# Side-chain recognition between a minibinder and a bacterial Hpt domain

The target is a bacterial protein containing an Hpt (histidine phosphotransfer) domain. Its binding site is a largely helical surface that mixes nonpolar, polar and charged side chains, and its partner here is a 72-residue minibinder. All structures and binding effects described are computed, and only experiments could confirm them.

Target sequence: MTLKDCYMQMGADYEETVQRLRSESLIQRIILKFPQDPSYQELCQALADGNIEVAFRAAHTLKGVCQNLGFKNLYEPSAELTERLRPLQETETDDLMQKVTEEYNRTVKAIEDFQNA

Starting binder sequence: QSLRSLARSFGPKPSKAFLRTLIRVARAVDDDALSFVAFLARIAVNNDDDNDEEFFSFLRDQFTYAVRDYFQ

The two are predicted to dock like this:
């Protein structure tokens, strides 16, 4: 399984990402660490706790990481969730969090498959 | 500690303490590029390999760019 196959499995644009970051070896090393990043778990916990400011910062971190790694399918719901949380007021998030969770699991699964290949 | 101060003190082999400060400061700012920098710095904090020059150079470049862009 190649890095390009990993990106295709998560629904991402490999060519655009390599062109932007200019180092396939660095991209490979960085994405293997993405599942260890706490932002997703922090987002889940903050929403469960009703801590909207912490949830906003976690969603924003996840968005920025996904944008720079080219994880477009996870980026899109993360960015939308970030904007919904930006007012820092209680709001309904379940619809967007379901999408974030689905794409996070898809992304992590693709990376795990790549690591195990 | 300000973003500019951290950028000036970012050496080729940053300490774990420096990296932890960078993470805290970068996460406090509403900026996509600094969010990515915080993610990269966390990788470096958790990595015991102190001779990863390519990664530290990349991290420093991303931080330098993010700081310059933030203050435009």
């Amino acid at each position: 399984m190649t890095l390009k196959d990993c990106y295709m499995q998560m629904g991402a644009d490999y060519e655009e990402t390599v062109q932007r970051l200019r180092s396939e070896s660095l991209i490979q090393r960085i994405i293997l660490k993405f599942p260890q990043d706490p932002s997703y778990q922090e987002l889940c916990q903050a929403l469960a706790d009703g801590n909207i400011e912490v949830a906003f910062r976690a969603a924003h971190t996840l968005k920025g990481v996904c944008q720079n790694l080219g994880f477009k399918n996870l980026y899109e719901p993360s960015a939308e969730l970030t904007e919904r949380l930006r007012p820092l007021q209680e709001t309904e998030t379940d619809d967007l969090m379901q999408k974030v969770t689905e794409e996070y699991n898809r992304t992590v699964k693709a990376i795990e498959d790549f690591q195990n290949a | 500690q300000s973003l500019r101060s951290l950028a000036r003190s970012f050496g080729p082999k940053p300490s774990k303490a420096f990296l932890r400060t960078l993470i805290r400061v970068a996460r406090a700012v509403d900026d996509d590029a600094l969010s990515f920098v915080a993610f990269l710095a966390r990788i470096a904090v958790n990595n015991d390999d102190d001779n990863d020059e390519e990664f530290f150079s990349f991290l420093r470049d991303q931080f330098t760019y993010a700081v310059r862009d933030y203050f435009q």

In the starting model, binder helices 3 and 4 lie across the target's L26, I30, F34, V65 and L69. The beginning of helix 3 and the loop before it meet a more polar area around the target's H60 and K63. Each step below mutates the current lead, the best design up to that point, and is judged against it.

## The nonpolar face of helices 3 and 4

Step 1 combines F36L and L40P in helix 3, and the variant is far less likely to bind, by the model. In the current lead, F36 rests against the target's N68 and L69, and L40 against its I30. With both mutations, the binder cannot be placed reliably. Proline lacks the amide hydrogen that a helix needs and leucine offers less surface than phenylalanine, so either could contribute. Neither is kept.

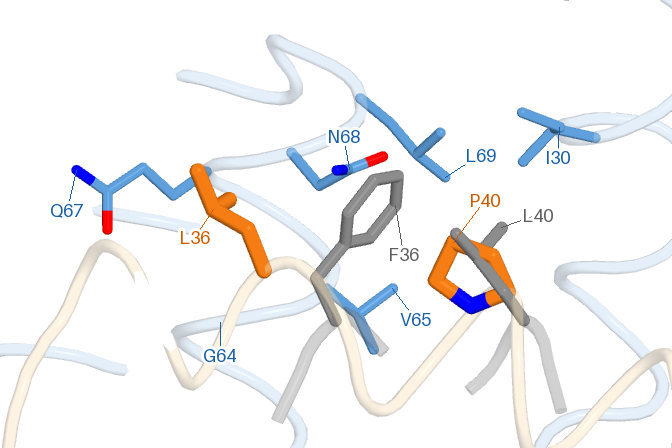
F36L and L40P near target I30, N68 and L69, with old side chains in gray, new ones in orange and target residues in blue. Each close-up shows one of several predicted models, with close polar atoms joined by dashes; the text counts only contacts that most of the models share.

Step 2, F36N with F55W, is predicted to be harmful. N36 hydrogen-bonds to the target's N68 but gives up its L69, while W55 in helix 4 meets target I30 as phenylalanine does. Nearby, binder D32 leaves target G64, and binder S35 loses its hydrogen bond to target H60. The new polar bond may be poor compensation for nonpolar contact, though the two mutations cannot be judged separately. Both are dropped.

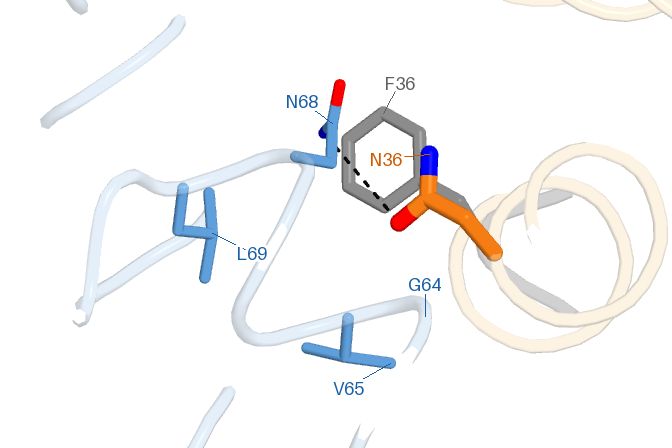
F36N beside target G64, V65, N68 and L69.

In step 3, F39A is expected to hurt. From the middle of helix 3, the F39 ring reaches among the target's I30, F34, D37, V65 and L69, whereas alanine only grazes target D37, T61 and V65. Binder L40 also loses touch with target I30. New polar links form elsewhere, but they apparently cannot make up for vacating a largely hydrophobic pocket, and F39 stays.

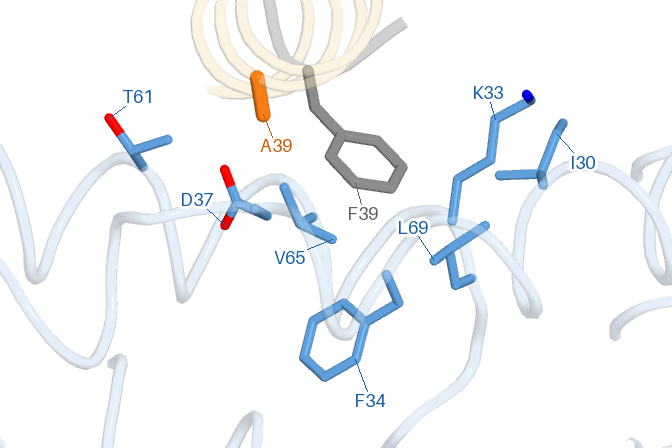
F39A among target I30, F34, D37, T61, V65 and L69.

Step 4 introduces L40E and F55R, a pair predicted to be very harmful. Both original side chains lie against the target's I30, and the variant has no dependable bound arrangement. A likely reason is that charged groups are costly to remove from water and gain little from an isoleucine. The current lead stands.

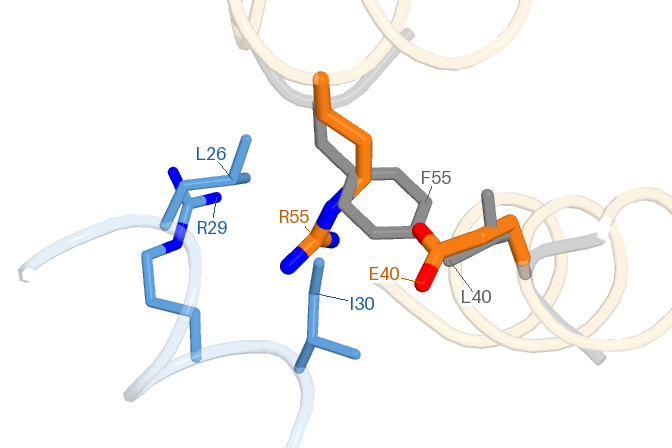
L40E and F55R with target L26, R29 and I30.

## The polar contacts of helix 3

R42M, in step 5, is predicted to be harmless but no improvement. Arginine touches P38 in a target loop, and methionine touches both that residue and the neighboring D37. Contacts around binder D31 and D32 shift, with gains as well as losses. Position 42 seems not to need its charge, but the mutation is not carried forward.

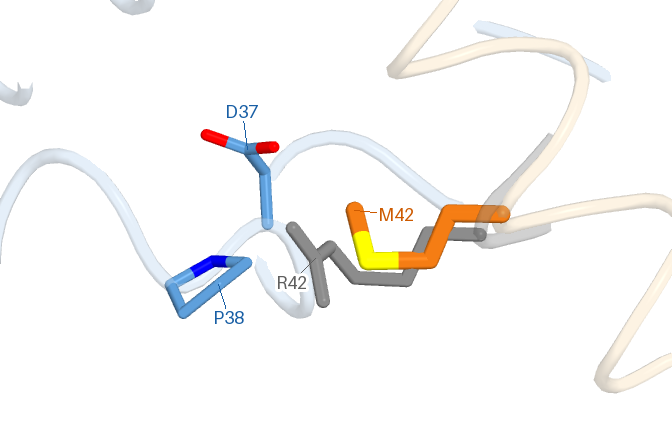
R42M next to target D37 and P38.

Step 6 makes D32N at the start of helix 3, and the design is more likely to bind, by the model. Aspartate forms a salt bridge with the target's K63 and a hydrogen bond to its H60. Asparagine instead hydrogen-bonds to target K63 and Q67, sits against G64 and Q67, and makes a backbone hydrogen bond with N68. An amide can both donate and accept hydrogen bonds, which may suit this cluster better than a carboxylate of similar size. D32N joins the current lead.

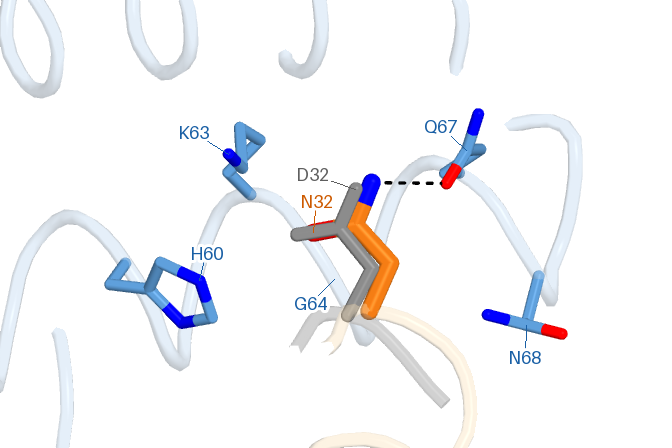
D32N with target H60, K63, G64, Q67 and N68.

## Aromatic side chains in and around the interface

Step 7, F55V, is expected to hurt and is set aside. Phenylalanine reaches the target's I30, while valine contacts its R29 instead. The shorter side chain probably cannot span the distance from helix 4 to the hydrophobic patch.

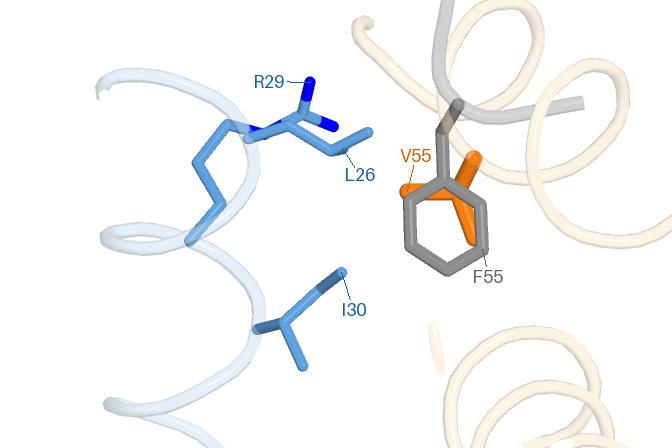
F55V near target L26, R29 and I30.

With F39W in step 8, the design is less likely to bind, by the model. Tryptophan keeps most of phenylalanine's neighbors, apart from target K33, and adds a hydrogen bond to target D37. However, binder F55 comes away from target I30, and binder R27 loses its salt bridge with target E42. The larger ring may fit only by disturbing how the rest of the binder sits, and phenylalanine is retained.

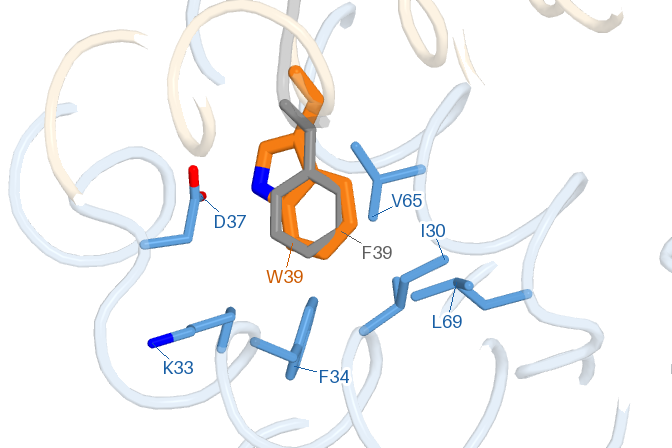
F39W among target I30, K33, F34, D37, V65 and L69.

Step 9 places Y65R in helix 4 and is predicted to be helpful. Neither tyrosine nor arginine holds a persistent contact with the target, so the contacts do not explain the gain. The current lead now carries D32N and Y65R.

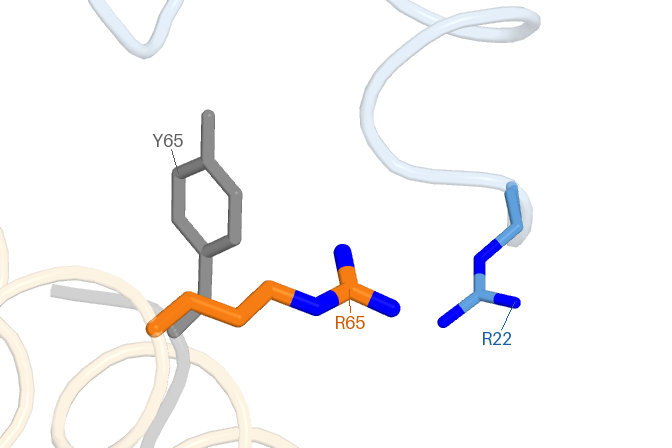
Y65R shown with target R22.

## The charged rim and the middle of helix 3

Step 10 pairs D30Q, in the loop before helix 3, with E54F in helix 4, and is predicted to be harmful. Binder D30 forms a salt bridge with target R86, and binder E54 with target R29. Both bridges disappear, although Q30 lies against target F56 and H60, and F54 stays on target L26. Despite some gains elsewhere, binder S35 also loses its bond to target H60, and binder F55 its contact with target I30. Charge pairing at the rim may matter, but neither mutation is tested alone, and both are discarded.

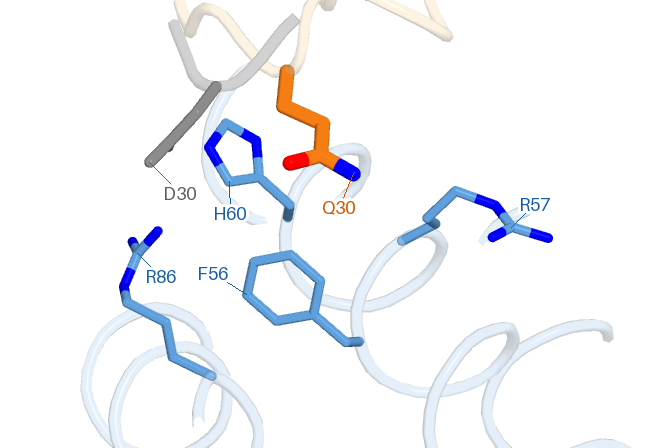
D30Q beside target F56, R57, H60 and R86.

In step 11, F39I is expected to hurt badly. Isoleucine keeps the target's D37 and V65 but no longer reaches its I30, F34 or L69. Hydrophobicity alone appears insufficient, since a short, branched side chain cannot fill the space as a flat ring does. The current lead is unchanged.

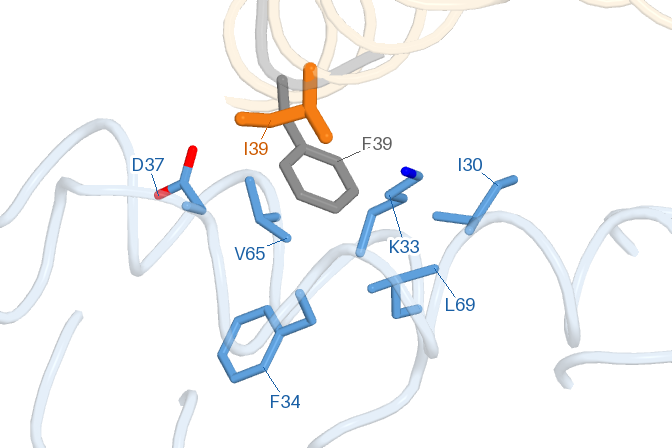
F39I with target I30, F34, D37, V65 and L69.

Step 12, S35N, leaves the design about as likely to bind, by the model. Asparagine preserves serine's hydrogen bond to the target's H60 and adds one to its T61. Because polar groups must give up bonds to water to make bonds at an interface, the exchange may simply break even. Serine remains in the current lead.

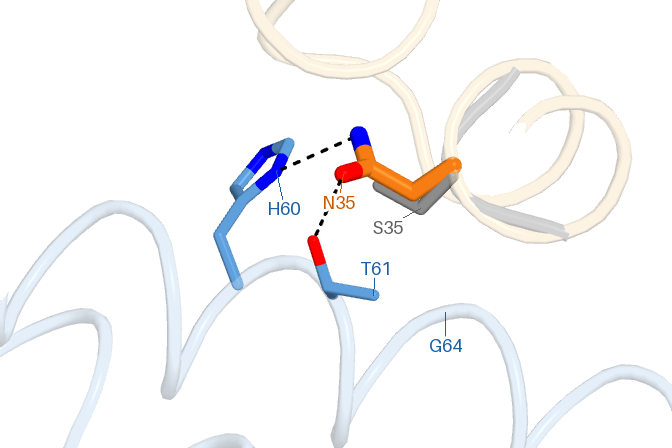
S35N near target H60, T61 and G64.

F36T, in step 13, is predicted to be very harmful and is not kept. Threonine hydrogen-bonds to the backbone of target G64 and still touches N68, but loses L69. One helical turn away, binder N32 loses its contact with target G64 and its backbone hydrogen bond with N68. As with asparagine in step 2, a polar bond replaces nonpolar contact, and the result suggests that the ring both covers target L69 and helps seat this end of the helix.

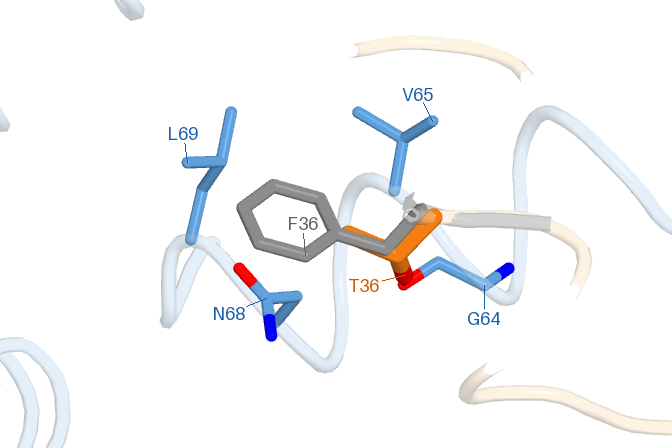
F36T alongside target G64, V65, N68 and L69.

Step 14, F39K, makes the design far less likely to bind, by the model. The ring's contacts with target I30, F34, V65 and L69 give way to a complex with no well-defined placement. Although target D37 could in principle pair with lysine, burying a charge among so much hydrocarbon probably costs too much. F39 again stays.

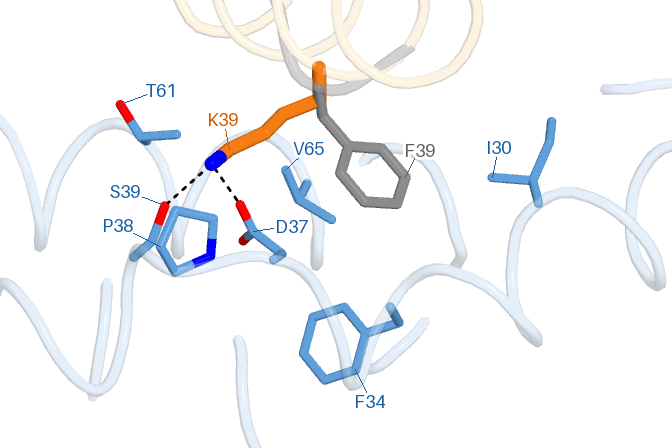
F39K with target I30, F34, D37, T61 and V65.

## The patch around target I30

In step 15, F55S is predicted to be harmful. Serine loses the target's I30 and only brushes its R29, and binder I43 also parts from I30. Together with the valine variant, this suggests that position 55 needs enough nonpolar bulk to reach the patch. The mutation is dropped.

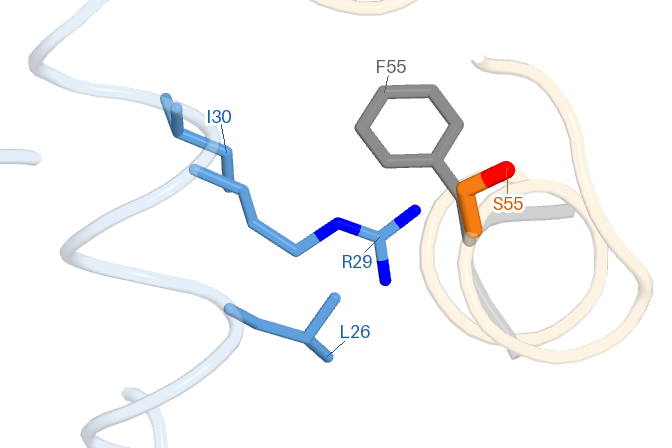
F55S beside target L26, R29 and I30.

Step 16, L40N, is expected to hurt. Leucine rests on the target's I30, which asparagine hardly reaches. The neighbors rearrange, with binder F36 picking up target I30 and V65, and binder F55 moving from target I30 to L26. Since leucine and asparagine are similar in shape, polarity is a likely cause, and L40 is retained.

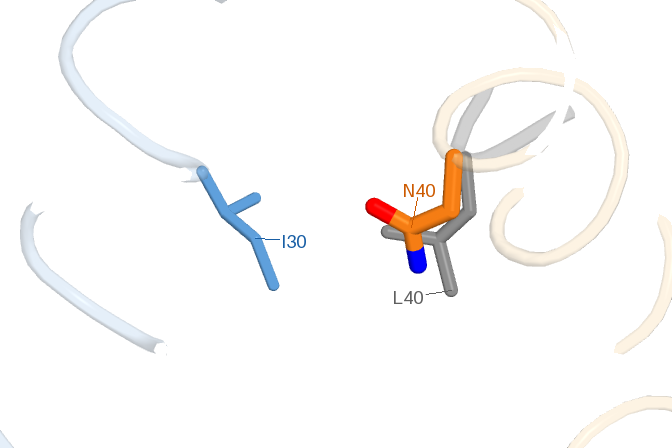
L40N next to target I30.

## The edge beside target R57 and H60

Step 17 combines V29I in the loop with S35A in helix 3, and is predicted to be harmless, without benefit. Residue 29 only skims the target's H60 in either form. Alanine gives up serine's hydrogen bond and sits lightly against target H60, T61, G64 and V65. That bond therefore looks dispensable, but the current lead does not change.

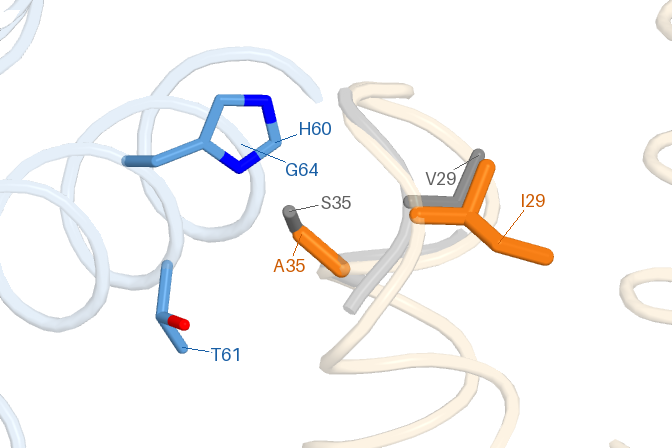
V29I and S35A near target H60, T61 and G64.

R27Y in helix 2, step 18, is expected neither to help nor to hurt. Arginine's salt bridge with target E42 and hydrogen bond to target T61 are replaced by a tyrosine lying against target R57. Either the old links contribute little or the new contact offsets their loss. The mutation is not adopted.

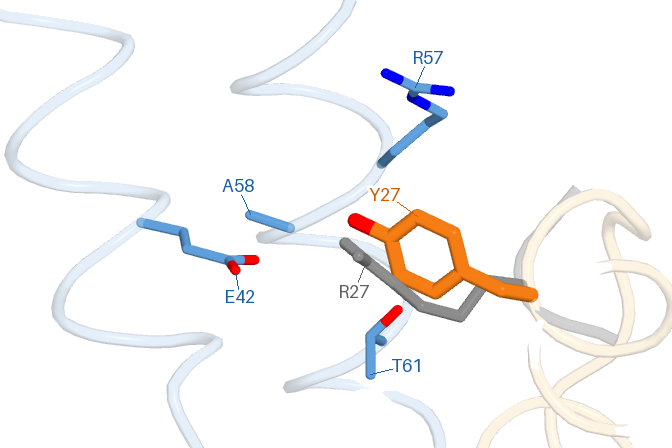
R27Y with target E42, R57, A58 and T61.

Step 19 joins R27E with S35A, and the design is more likely to bind, by the model. E27 loses arginine's links to target E42 and T61 and makes only glancing contact with R57, while A35 again forgoes the hydrogen bond to target H60. Reversing the charge may relieve repulsion from target R57, but no new salt bridge appears, and neither mutation is tested alone. Both are carried forward.

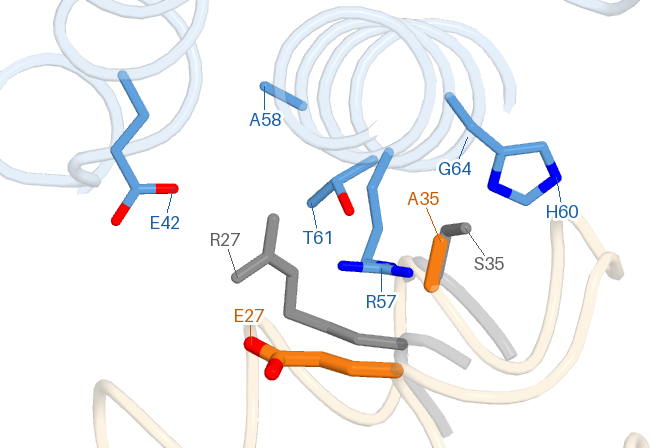
R27E and S35A beside target E42, R57, H60, T61 and G64.

## The interface as a whole

The best design carries R27E, D32N, S35A and Y65R. By the model it is far more likely to bind than the starting design, and its interface is predicted with confidence.

Final binder sequence: QSLRSLARSFGPKPSKAFLRTLIRVAEAVDDNALAFVAFLARIAVNNDDDNDEEFFSFLRDQFTRAVRDYFQ

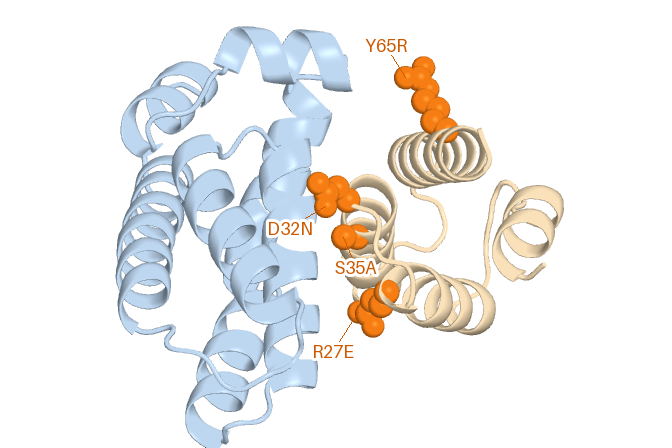
The whole final complex, with the target in pale blue, the binder in pale orange and side chains that differ from the start as orange spheres.

The predictions favor a nonpolar center built on binder F36, F39, L40 and F55, with I43 and F58 also covering target I30, though those two are never varied. Position 39 prefers phenylalanine to the smaller, branched, larger and charged alternatives tried. Position 36 favors a ring that reaches target L69, while positions 40 and 55 favor hydrophobic side chains long enough to meet target I30.

Around this center, the predictions favor a neutral amide at binder position 32, facing target K63, Q67 and N68. They also support keeping binder D30 and E54 opposite target R86 and R29, and combining glutamate at 27 with alanine at 35, although each of these rests on a paired change. Binder positions 27, 35 and 42 appear tolerant, and arginine at 65 is favored for reasons the contacts do not reveal. The changes to avoid, by the model, are placing charge in the hydrophobic center, shortening its side chains, trading its packing for an extra hydrogen bond and, probably, putting proline within helix 3.